# A Small Binder on an Exposed Strand of a DUF6692 Protein

## The target and its site

The target was a DUF6692 family protein from an unclassified *Methylophaga*; the chain studied may be one domain of it. The family's name marks it as a domain of unknown function.

Target sequence: MFQFSKNLVVLTLALTAAACNNNTAPGNDRSAETAPPPSQSPVTSVEKAINEADRMAIEPSSMTIQDYKQVVGESIDCKFQMTAVGMPILVAKNRTGALKINGKVVELESPGATRSEGIELNMSAGDIHVTVTPLEDEGVQLDKGFSQREANLVFDLKKGRKVGYQGYYLCRS

The binder was a 71-residue miniprotein.

Starting binder sequence: DEERLIMIFYDGGRLAIELRIRRDGKERSKTYFRDDLMAAVADARDDAELAARLRPFGFDESDASPILRLR

Modelled complex:
């Protein structure tokens, strides 16, 4: 007959009796609509996206095609991603860009030129400024017509977070 | 007139964080792996304690939020 630490066994049972928190409401959705809708982040203005979060906690996140097609469509000119095969943090078509912050997709604009695979890309909307700086003069051609360069992306939110990412800048050649 | 930038990237499949500090045309940097920073703040109870735990690494309060997001 082995003796357990009786306190250990009791603690395990006590831990299963978690405190009742006011969890998020029935808006977690189980009753009327049995399955949640497809995961697609809503498009909002920058001001709305920022007002729903702490400015110091806001940073870009990766997007699915369902996210960014709402703003730039499925045929894009350029994108930035942290890994060679990852999902993009920034997507651009003509002078329009898509960026996701606080679970919301926001539209950015560049001031003019649309193509510039060897040139710094600048996009902004409201208090958000995003810069993509190629680290290489020449890109590596990939299948499907993209040219890839190592690059830095800097996200700058006025009176908020400034953060950089090193990754890959892919543009249609 | 010190400028600070946190750069985030993958190094050998591990997430890395570089703190760049530029002052008067001089730039200094130090790179840490996420896991090392997370270990230093594992038992921090609030943002003030997190900032204090990160200060020996060269981070200040403005940097703490980026690191918290990596947890």

The structures and the changes in binding described here all came from a structure prediction model's view of the interface; nothing was measured in a laboratory.

The site centred on a target strand running from Val163 to Gln166, with Asn152 on a neighbouring strand. Around it lay loops containing Met56 to Glu59, Met82 and Thr83, and the basic pair Arg161 and Lys162. The binder set its first strand, residues 5 to 10, along this edge: the backbones of Ile6 and Ile8 hydrogen-bonded with those of Gly164 and Gln166, while side chains packed on either side. Its third helix brought Ser65, Pro66 and Arg69 to the loops. This design was the first parent, the reference for each candidate until another replaced it.

## The helix end and the start of the strand

The first candidate carried R69E, a reversal of charge near the end of helix 3. It was expected to bind the target less tightly than the parent, which was kept. Arg69 had formed a salt bridge with the target's Glu59 and a side-chain hydrogen bond to the backbone of Ala57. Glu69 still lay against Glu59, but now as one negative charge beside another, and repulsion probably accounts for the loss.

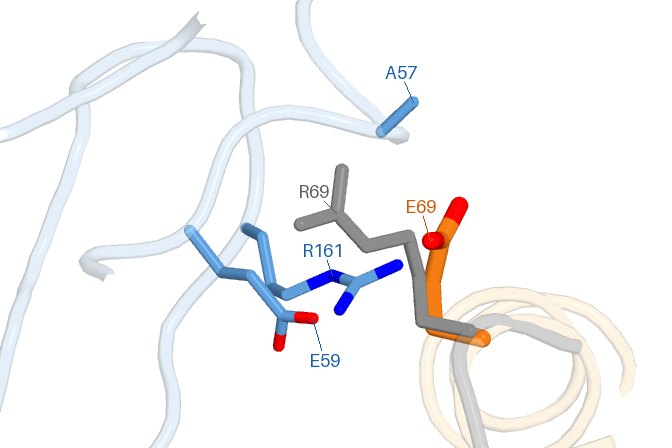
R69E beside target residues Ala57, Glu59 and Arg161, with the old side chain in gray, the new one in orange and the target's residues in blue. The close-ups each come from a single predicted structure, whose polar contacts are dashed; the description keeps to bonds found in a majority of the models.

The next replacement, L5K, put a long, charged side chain at the start of the binder's strand. With it, the modelled complex seemed far more loosely bound, and the parent stayed. Leu5 had packed against the target's Lys162 and Val163. The model could not place Lys5 reliably, so its contacts are unknown; a positive charge beside Lys162 was probably unwelcome.

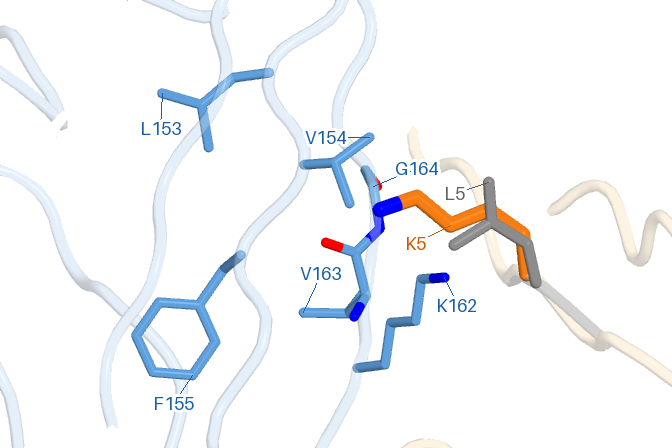
L5K laid onto the earlier pose, near target residues Lys162, Val163 and Gly164.

L5T tested a smaller, partly polar side chain at the same place. Relative to the parent, it was predicted to bind worse, and it was not carried forward. Thr5 kept its packing on Lys162 but lost Val163, and Ile8 lost Val163 too as the pose shifted. New salt bridges from the binder's Glu3 to Lys162 and Asp63 to Arg161 did not make up the difference, perhaps because less nonpolar surface was buried.

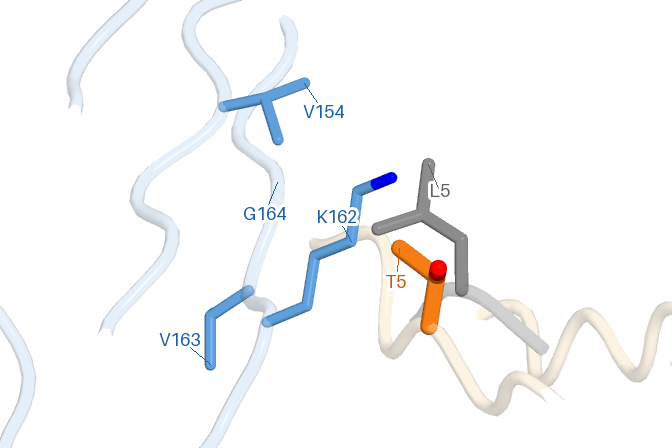
L5T near target residues Val154, Lys162, Val163 and Gly164.

## Strand and helix together

One candidate combined L5Y, M7S and R69F, touching both the strand and the helix. If these were made together, binding was predicted to be much poorer, so the parent remained. In the parent, Met7 had packed along Asn152, Gly164, Tyr165 and Gln166, while Leu5 and Arg69 made the contacts already described. No trustworthy placement emerged for the new side chains. R69F certainly removed the charge that paired with Glu59, but the three effects cannot be separated.

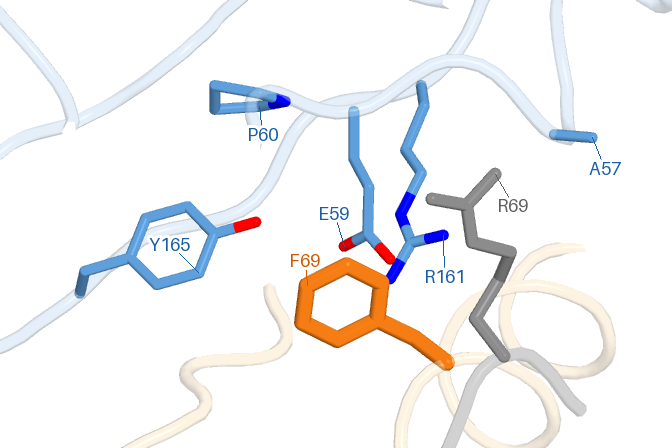
R69F laid onto the earlier pose, near target residues Ala57, Glu59 and Arg161.

Another candidate joined Y10K at the strand's far end with P66G and R69E on helix 3. Introduced together, they gave a predicted affinity that was severely compromised, and the parent was retained. Tyr10 had packed on the target's Met82 and Thr83, and Pro66 on Arg161. The new arrangement was too uncertain to read. R69E had already been unfavourable alone, which may explain part of the drop; the shares of Y10K and P66G stay unknown.

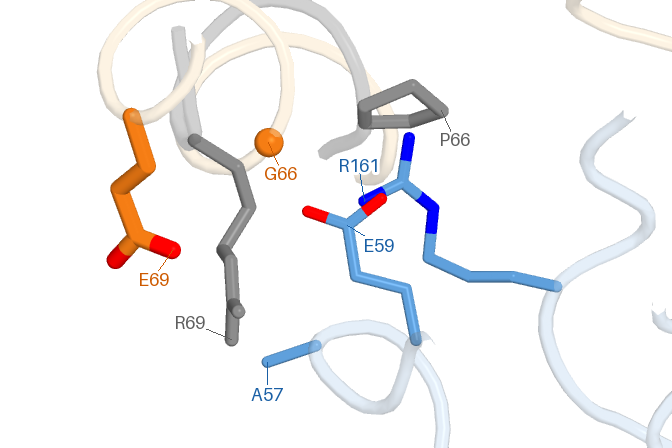
R69E and P66G near target residues Ala57, Glu59 and Arg161.

L5Q, F9I and R69N were then introduced together. As a result, much of the predicted affinity toward the target was lost, and the parent did not change. Phe9 had packed on Gln166, at the opposite end of the strand from Leu5. The model offered no dependable contacts for the replacements. Asn69 is uncharged and could not have kept the salt bridge to Glu59, a likely contributor but not one this trio isolates.

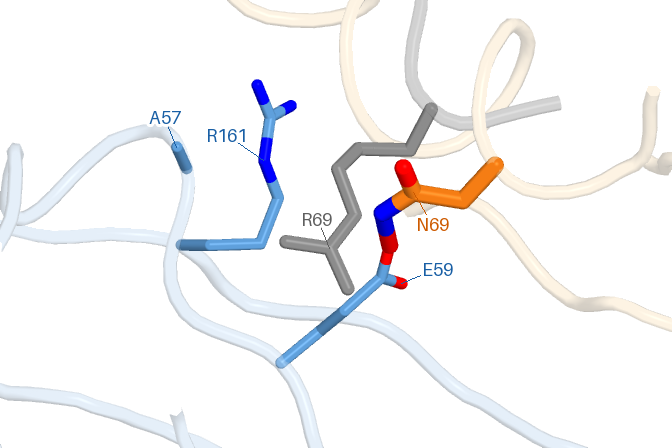
R69N near target residues Ala57, Glu59 and Arg161.

The following candidate changed only the strand, with L5I, F9Y and Y10D. It was expected to bind the target far less tightly than the parent, which again stood. L5I and F9Y are mild changes, whereas Y10D exchanged a large aromatic ring beside Met82 and Thr83 for a short, charged side chain. That makes Y10D the natural suspect, but with no reliable placement for any of the three, it is only a suspicion.

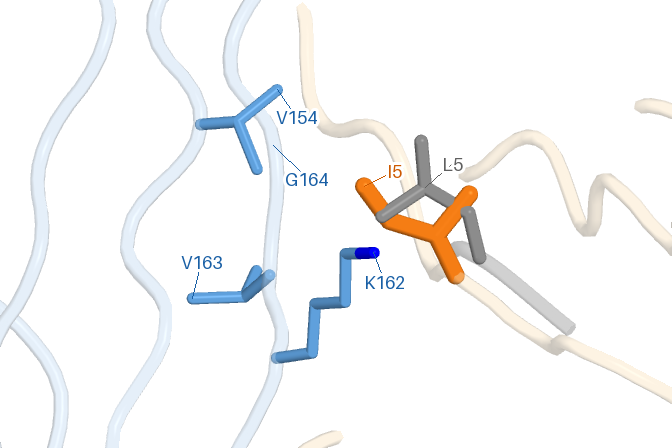
L5I near target residues Val154, Lys162, Val163 and Gly164.

I6Y, M7Y and L15Y placed three tyrosines in the binder, two on the first strand and one on the second. With all three, the computed complex seemed far more loosely bound, and the parent was kept. Ile6 had contributed backbone hydrogen bonds to Gly164, Met7 had packed along the target strand, and Leu15 had made only marginal contact with Met82. The new side chains could not be located with confidence. Their added bulk may have been hard to accommodate, though nothing shows which one mattered.

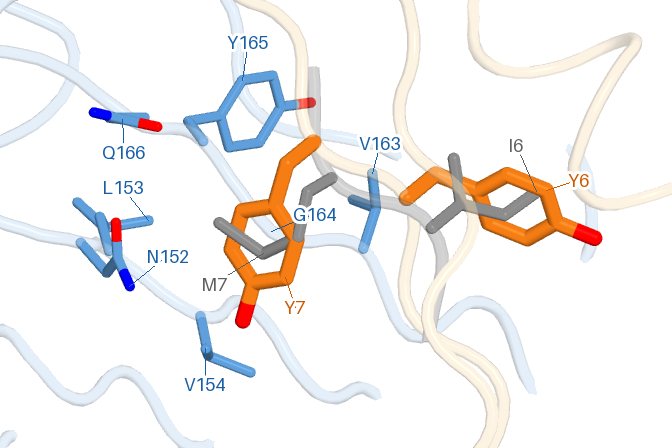
I6Y and M7Y laid onto the earlier pose, near target residues Asn152, Val163, Gly164 and Tyr165.

## The first strand, residue by residue

L5N returned to position 5 alone. Relative to the parent, it was predicted to bind much worse, and it was dropped. Where Leu5 had packed on Lys162 and Val163, Asn5 made only a slight contact with Lys162, in a shifted pose. A short, polar side chain probably could not replace leucine's nonpolar contact with Val163.

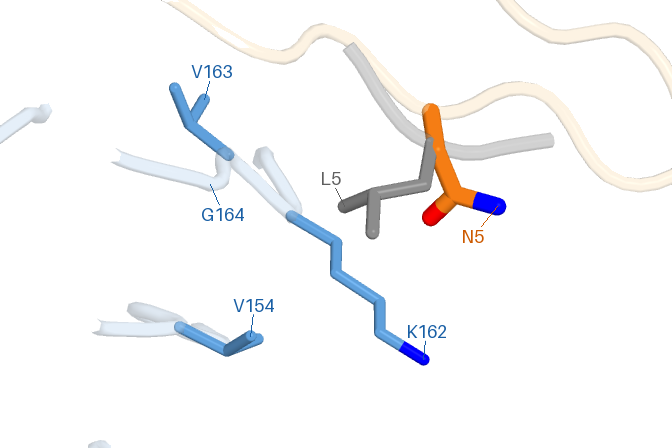
L5N near target residues Val154, Lys162, Val163 and Gly164.

L5Q offered a longer polar side chain at that position. If it was made, binding was predicted to be poorer, and the parent held. Gln5 reached toward Val154, Lys162 and Gly164 but met each only lightly. The pose moved, and the backbone of Ser62 gained a hydrogen bond to Arg161. As with asparagine, polarity where leucine had been nonpolar is the likely reason.

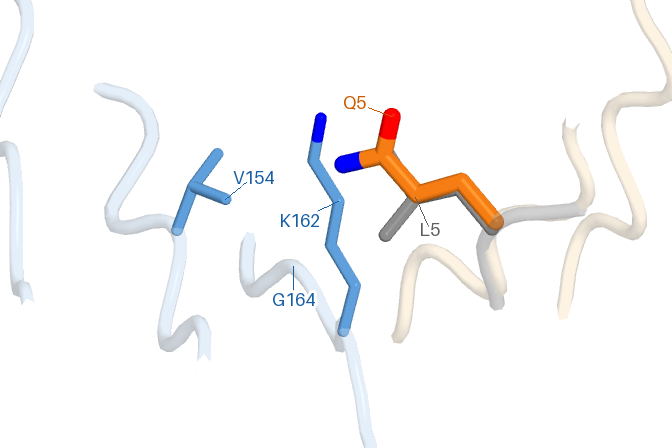
L5Q, with the old binder laid onto the new pose, near target residues Val154, Lys162 and Gly164.

I8F enlarged a side chain in the middle of the strand and made it aromatic. Introduced into the binder, it gave a predicted affinity that was improved, and this candidate became the new parent. Ile8 had packed on Val163 and Tyr165; Phe8 kept Tyr165 and the backbone hydrogen bonds to Gly164 and Gln166, but gave up Val163. The pose shifted, and Ser62's backbone bonded to Arg161. A favourable pairing of aromatic rings at Tyr165 may explain the gain.

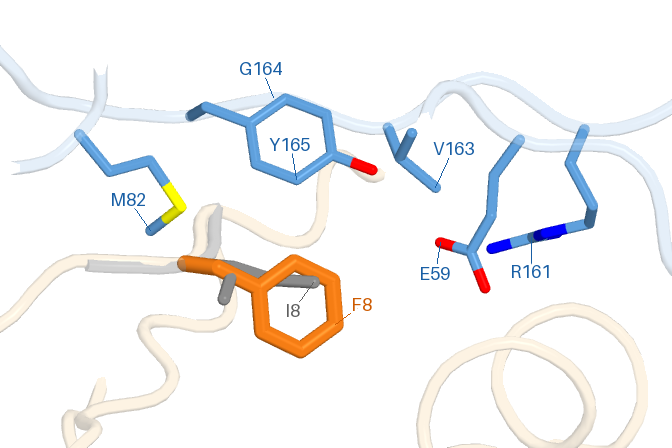
I8F near target residues Val163, Gly164 and Tyr165.

M7F, tried on the I8F parent, put an aromatic ring next door. As a result, some predicted affinity toward the target was lost, and the parent was unchanged. Phe7 kept Met7's contacts with Asn152, Gly164 and Tyr165 and added Val154, while Arg69 no longer packed on Glu59. The local contacts looked at least as full as before, so they do not explain the result.

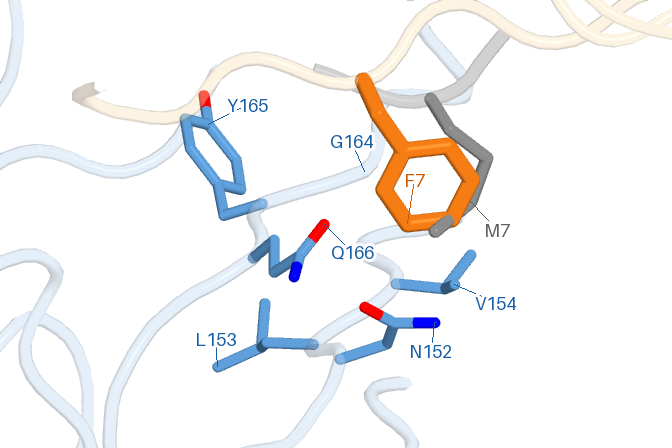
M7F near target residues Asn152, Val154, Gly164 and Tyr165.

## The helix face over the loops

P66I replaced a proline on helix 3 with a branched, nonpolar side chain. The candidate was expected to bind the target more tightly than the parent, and it took the parent's place. Pro66 had touched only Arg161; Ile66 packed on Ala57, Glu59 and Arg161. That wider contact probably outweighed the loss of Ser62's hydrogen bond to Arg161 and of Arg69's packing on Glu59.

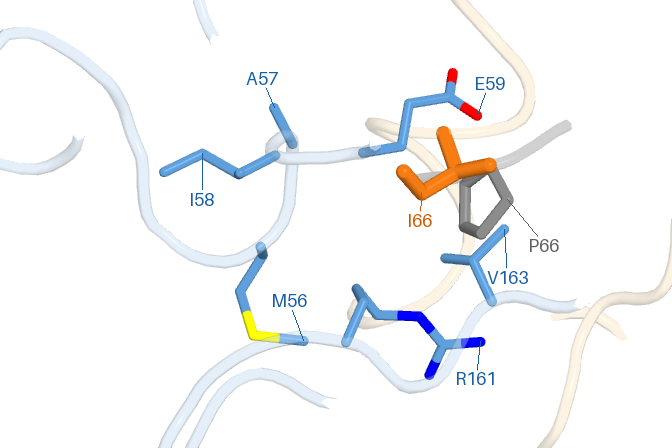
P66I near target residues Ala57, Glu59 and Arg161.

M7F came back with two changes at the binder's end, L70H and R71Q. With the three together, the modelled complex seemed just as tightly bound, and the parent was kept. Phe7 packed along Asn152, Gly164, Tyr165 and Gln166, and His70 gained a hydrogen bond to Glu59. Position 71 had no steady contact before or after. Meanwhile Ser65 and Arg69 stopped packing on Ala57, and Ile66 on Glu59, so gains and losses may have offset one another.

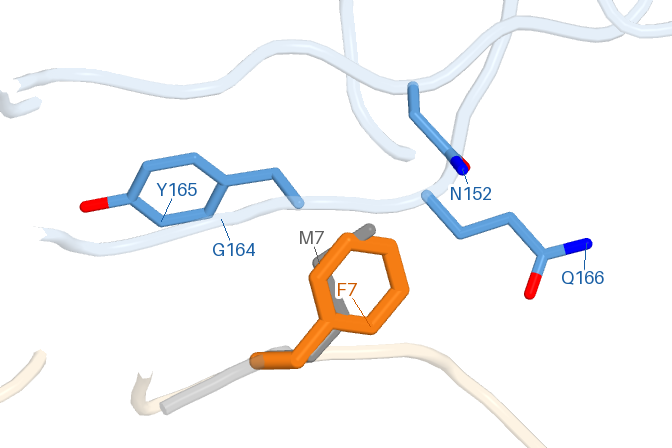
M7F near target residues Asn152, Gly164, Tyr165 and Gln166.

M7F also appeared with R20F on the second strand and S62V on helix 3. Relative to the parent, this trio was predicted to bind better, and it was carried forward. Phe7 again lay along Asn152 and Gly164 to Gln166. Val62 packed on Met56, Ala57 and Arg161, which Ser62 had met only lightly, and the shifted pose brought Asp60 into a salt bridge with Arg161. Position 20 had no steady target contact in either design. Val62's added nonpolar surface may have helped, but no single replacement can claim the gain.

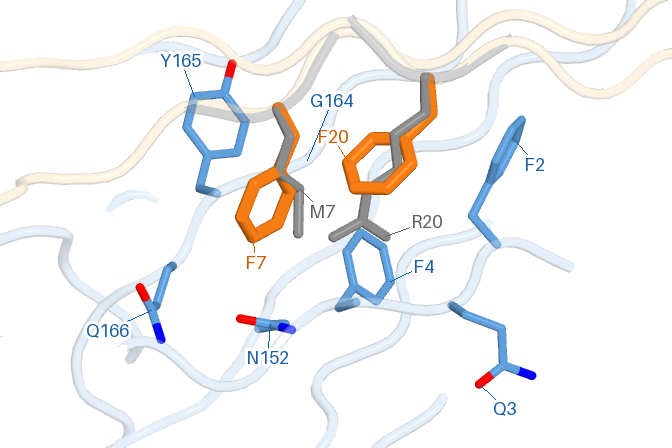
M7F and R20F, with the old binder laid onto the new pose, near target residues Gln3, Asn152, Gly164 and Tyr165.

## The loop before the helix and the outer edge

D60Q removed a negative charge from the loop leading into helix 3. If it was made, binding was predicted to be much poorer, and the parent stayed. Asp60 had held Arg161 in a salt bridge; uncharged Gln60 could not, and made no steady contact. Arg4 and Ile6 also lost their packing on Arg161. Losing the charge pair is the likeliest reason, although the pose moved as well.

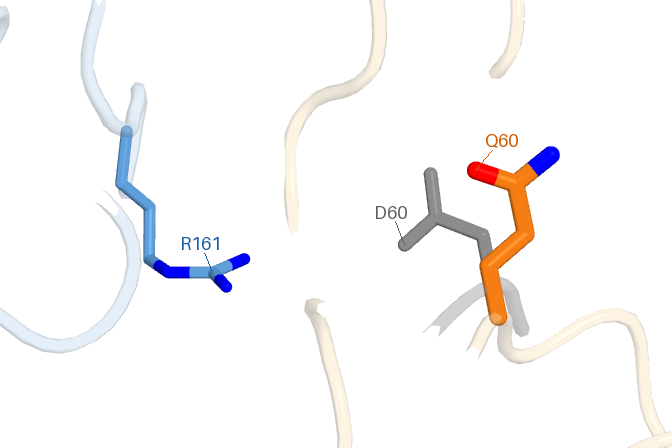
D60Q near target residue Arg161.

R22G stripped the side chain from a position on the second strand. Introduced into the parent, it gave a predicted affinity that was severely compromised, and it was set aside. Arg22 had made only a faint contact with the target's Gln3, and Gly22 made none. So small a loss does not explain so large a drop; the pose shifted, but the contacts do not reveal why.

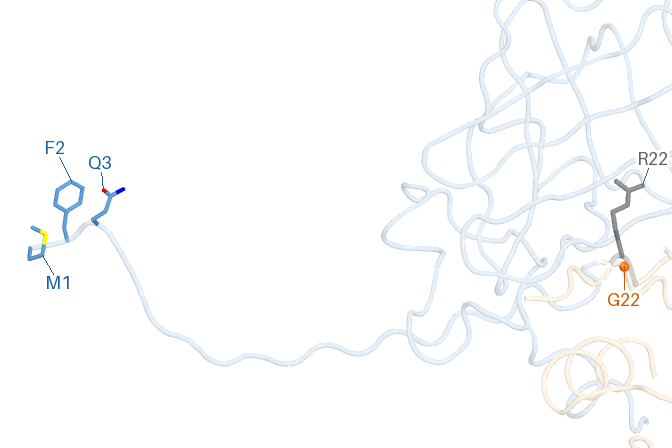
R22G near target residues Met1, Phe2 and Gln3.

G13M added a side chain to a loop that had no steady contact with the target. As a result, predicted affinity was neither gained nor lost, and the parent was retained. In a shifted pose, the backbone of Met13 formed a hydrogen bond to the target's Thr24. That extra bond brought no predicted benefit, and the contacts offer no clear reason.

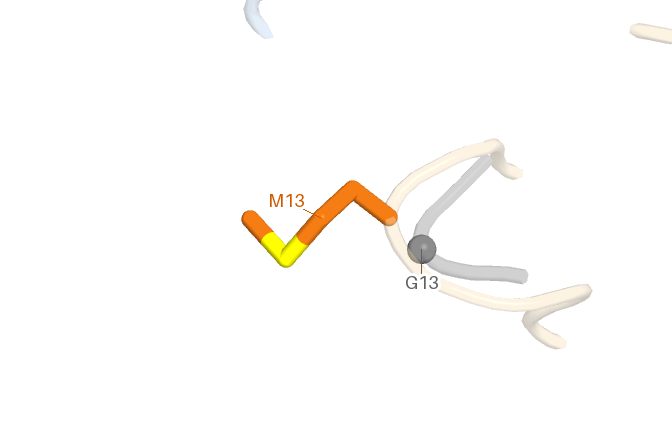
G13M, with the old binder laid onto the new pose and no target residue close enough to be drawn.

## The assembled interface

The best design combined I8F, P66I, M7F, R20F and S62V, and was predicted to bind far more tightly than the starting binder.

Final binder sequence: DEERLIFFFYDGGRLAIELFIRRDGKERSKTYFRDDLMAAVADARDDAELAARLRPFGFDEVDASIILRLR

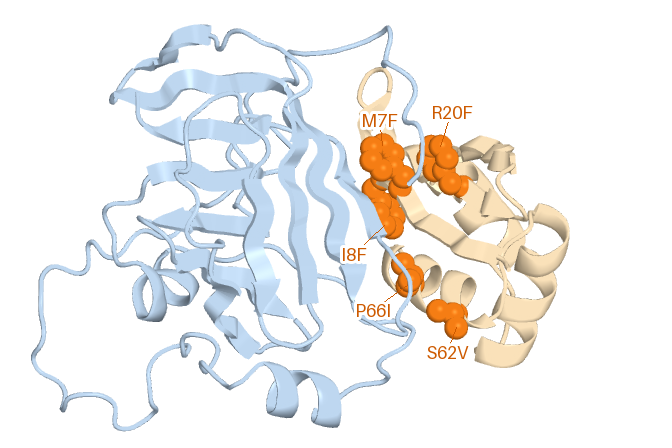
The whole final complex, with the target in pale blue, the binder in pale orange and the side chains that differ from the start as orange spheres.

## What this target wants from a binder

The predictions favored a strand laid along Lys162 to Gln166, with nonpolar side chains filling the space beside it. Position 5 called for leucine: lysine, threonine, asparagine and glutamine were each unfavourable alone, while isoleucine and tyrosine were tried only in company. At position 8, phenylalanine was preferred to isoleucine, opposite Tyr165. Phenylalanine at position 7 depended on its setting: poorer alone, neutral in one trio and part of a better one. Tyr10 covered Met82 and Thr83, but its own worth was never isolated.

On the helix, position 66 favored isoleucine, whose nonpolar side chain spread over the loops. Valine at 62 made similar contacts, though its credit is shared. Charges needed matching: a basic residue at 69 for Glu59, and an acidic one at 60 for Arg161. Arg22 also seemed worth keeping, for reasons the contacts leave open, while position 13 tolerated change.

What to avoid, on these predictions, is a polar side chain at position 5, an acidic one facing Glu59, or the loss of the acid that pairs with Arg161. Like charges were not always excluded, since Arg4 packed beside Arg161 in the best design.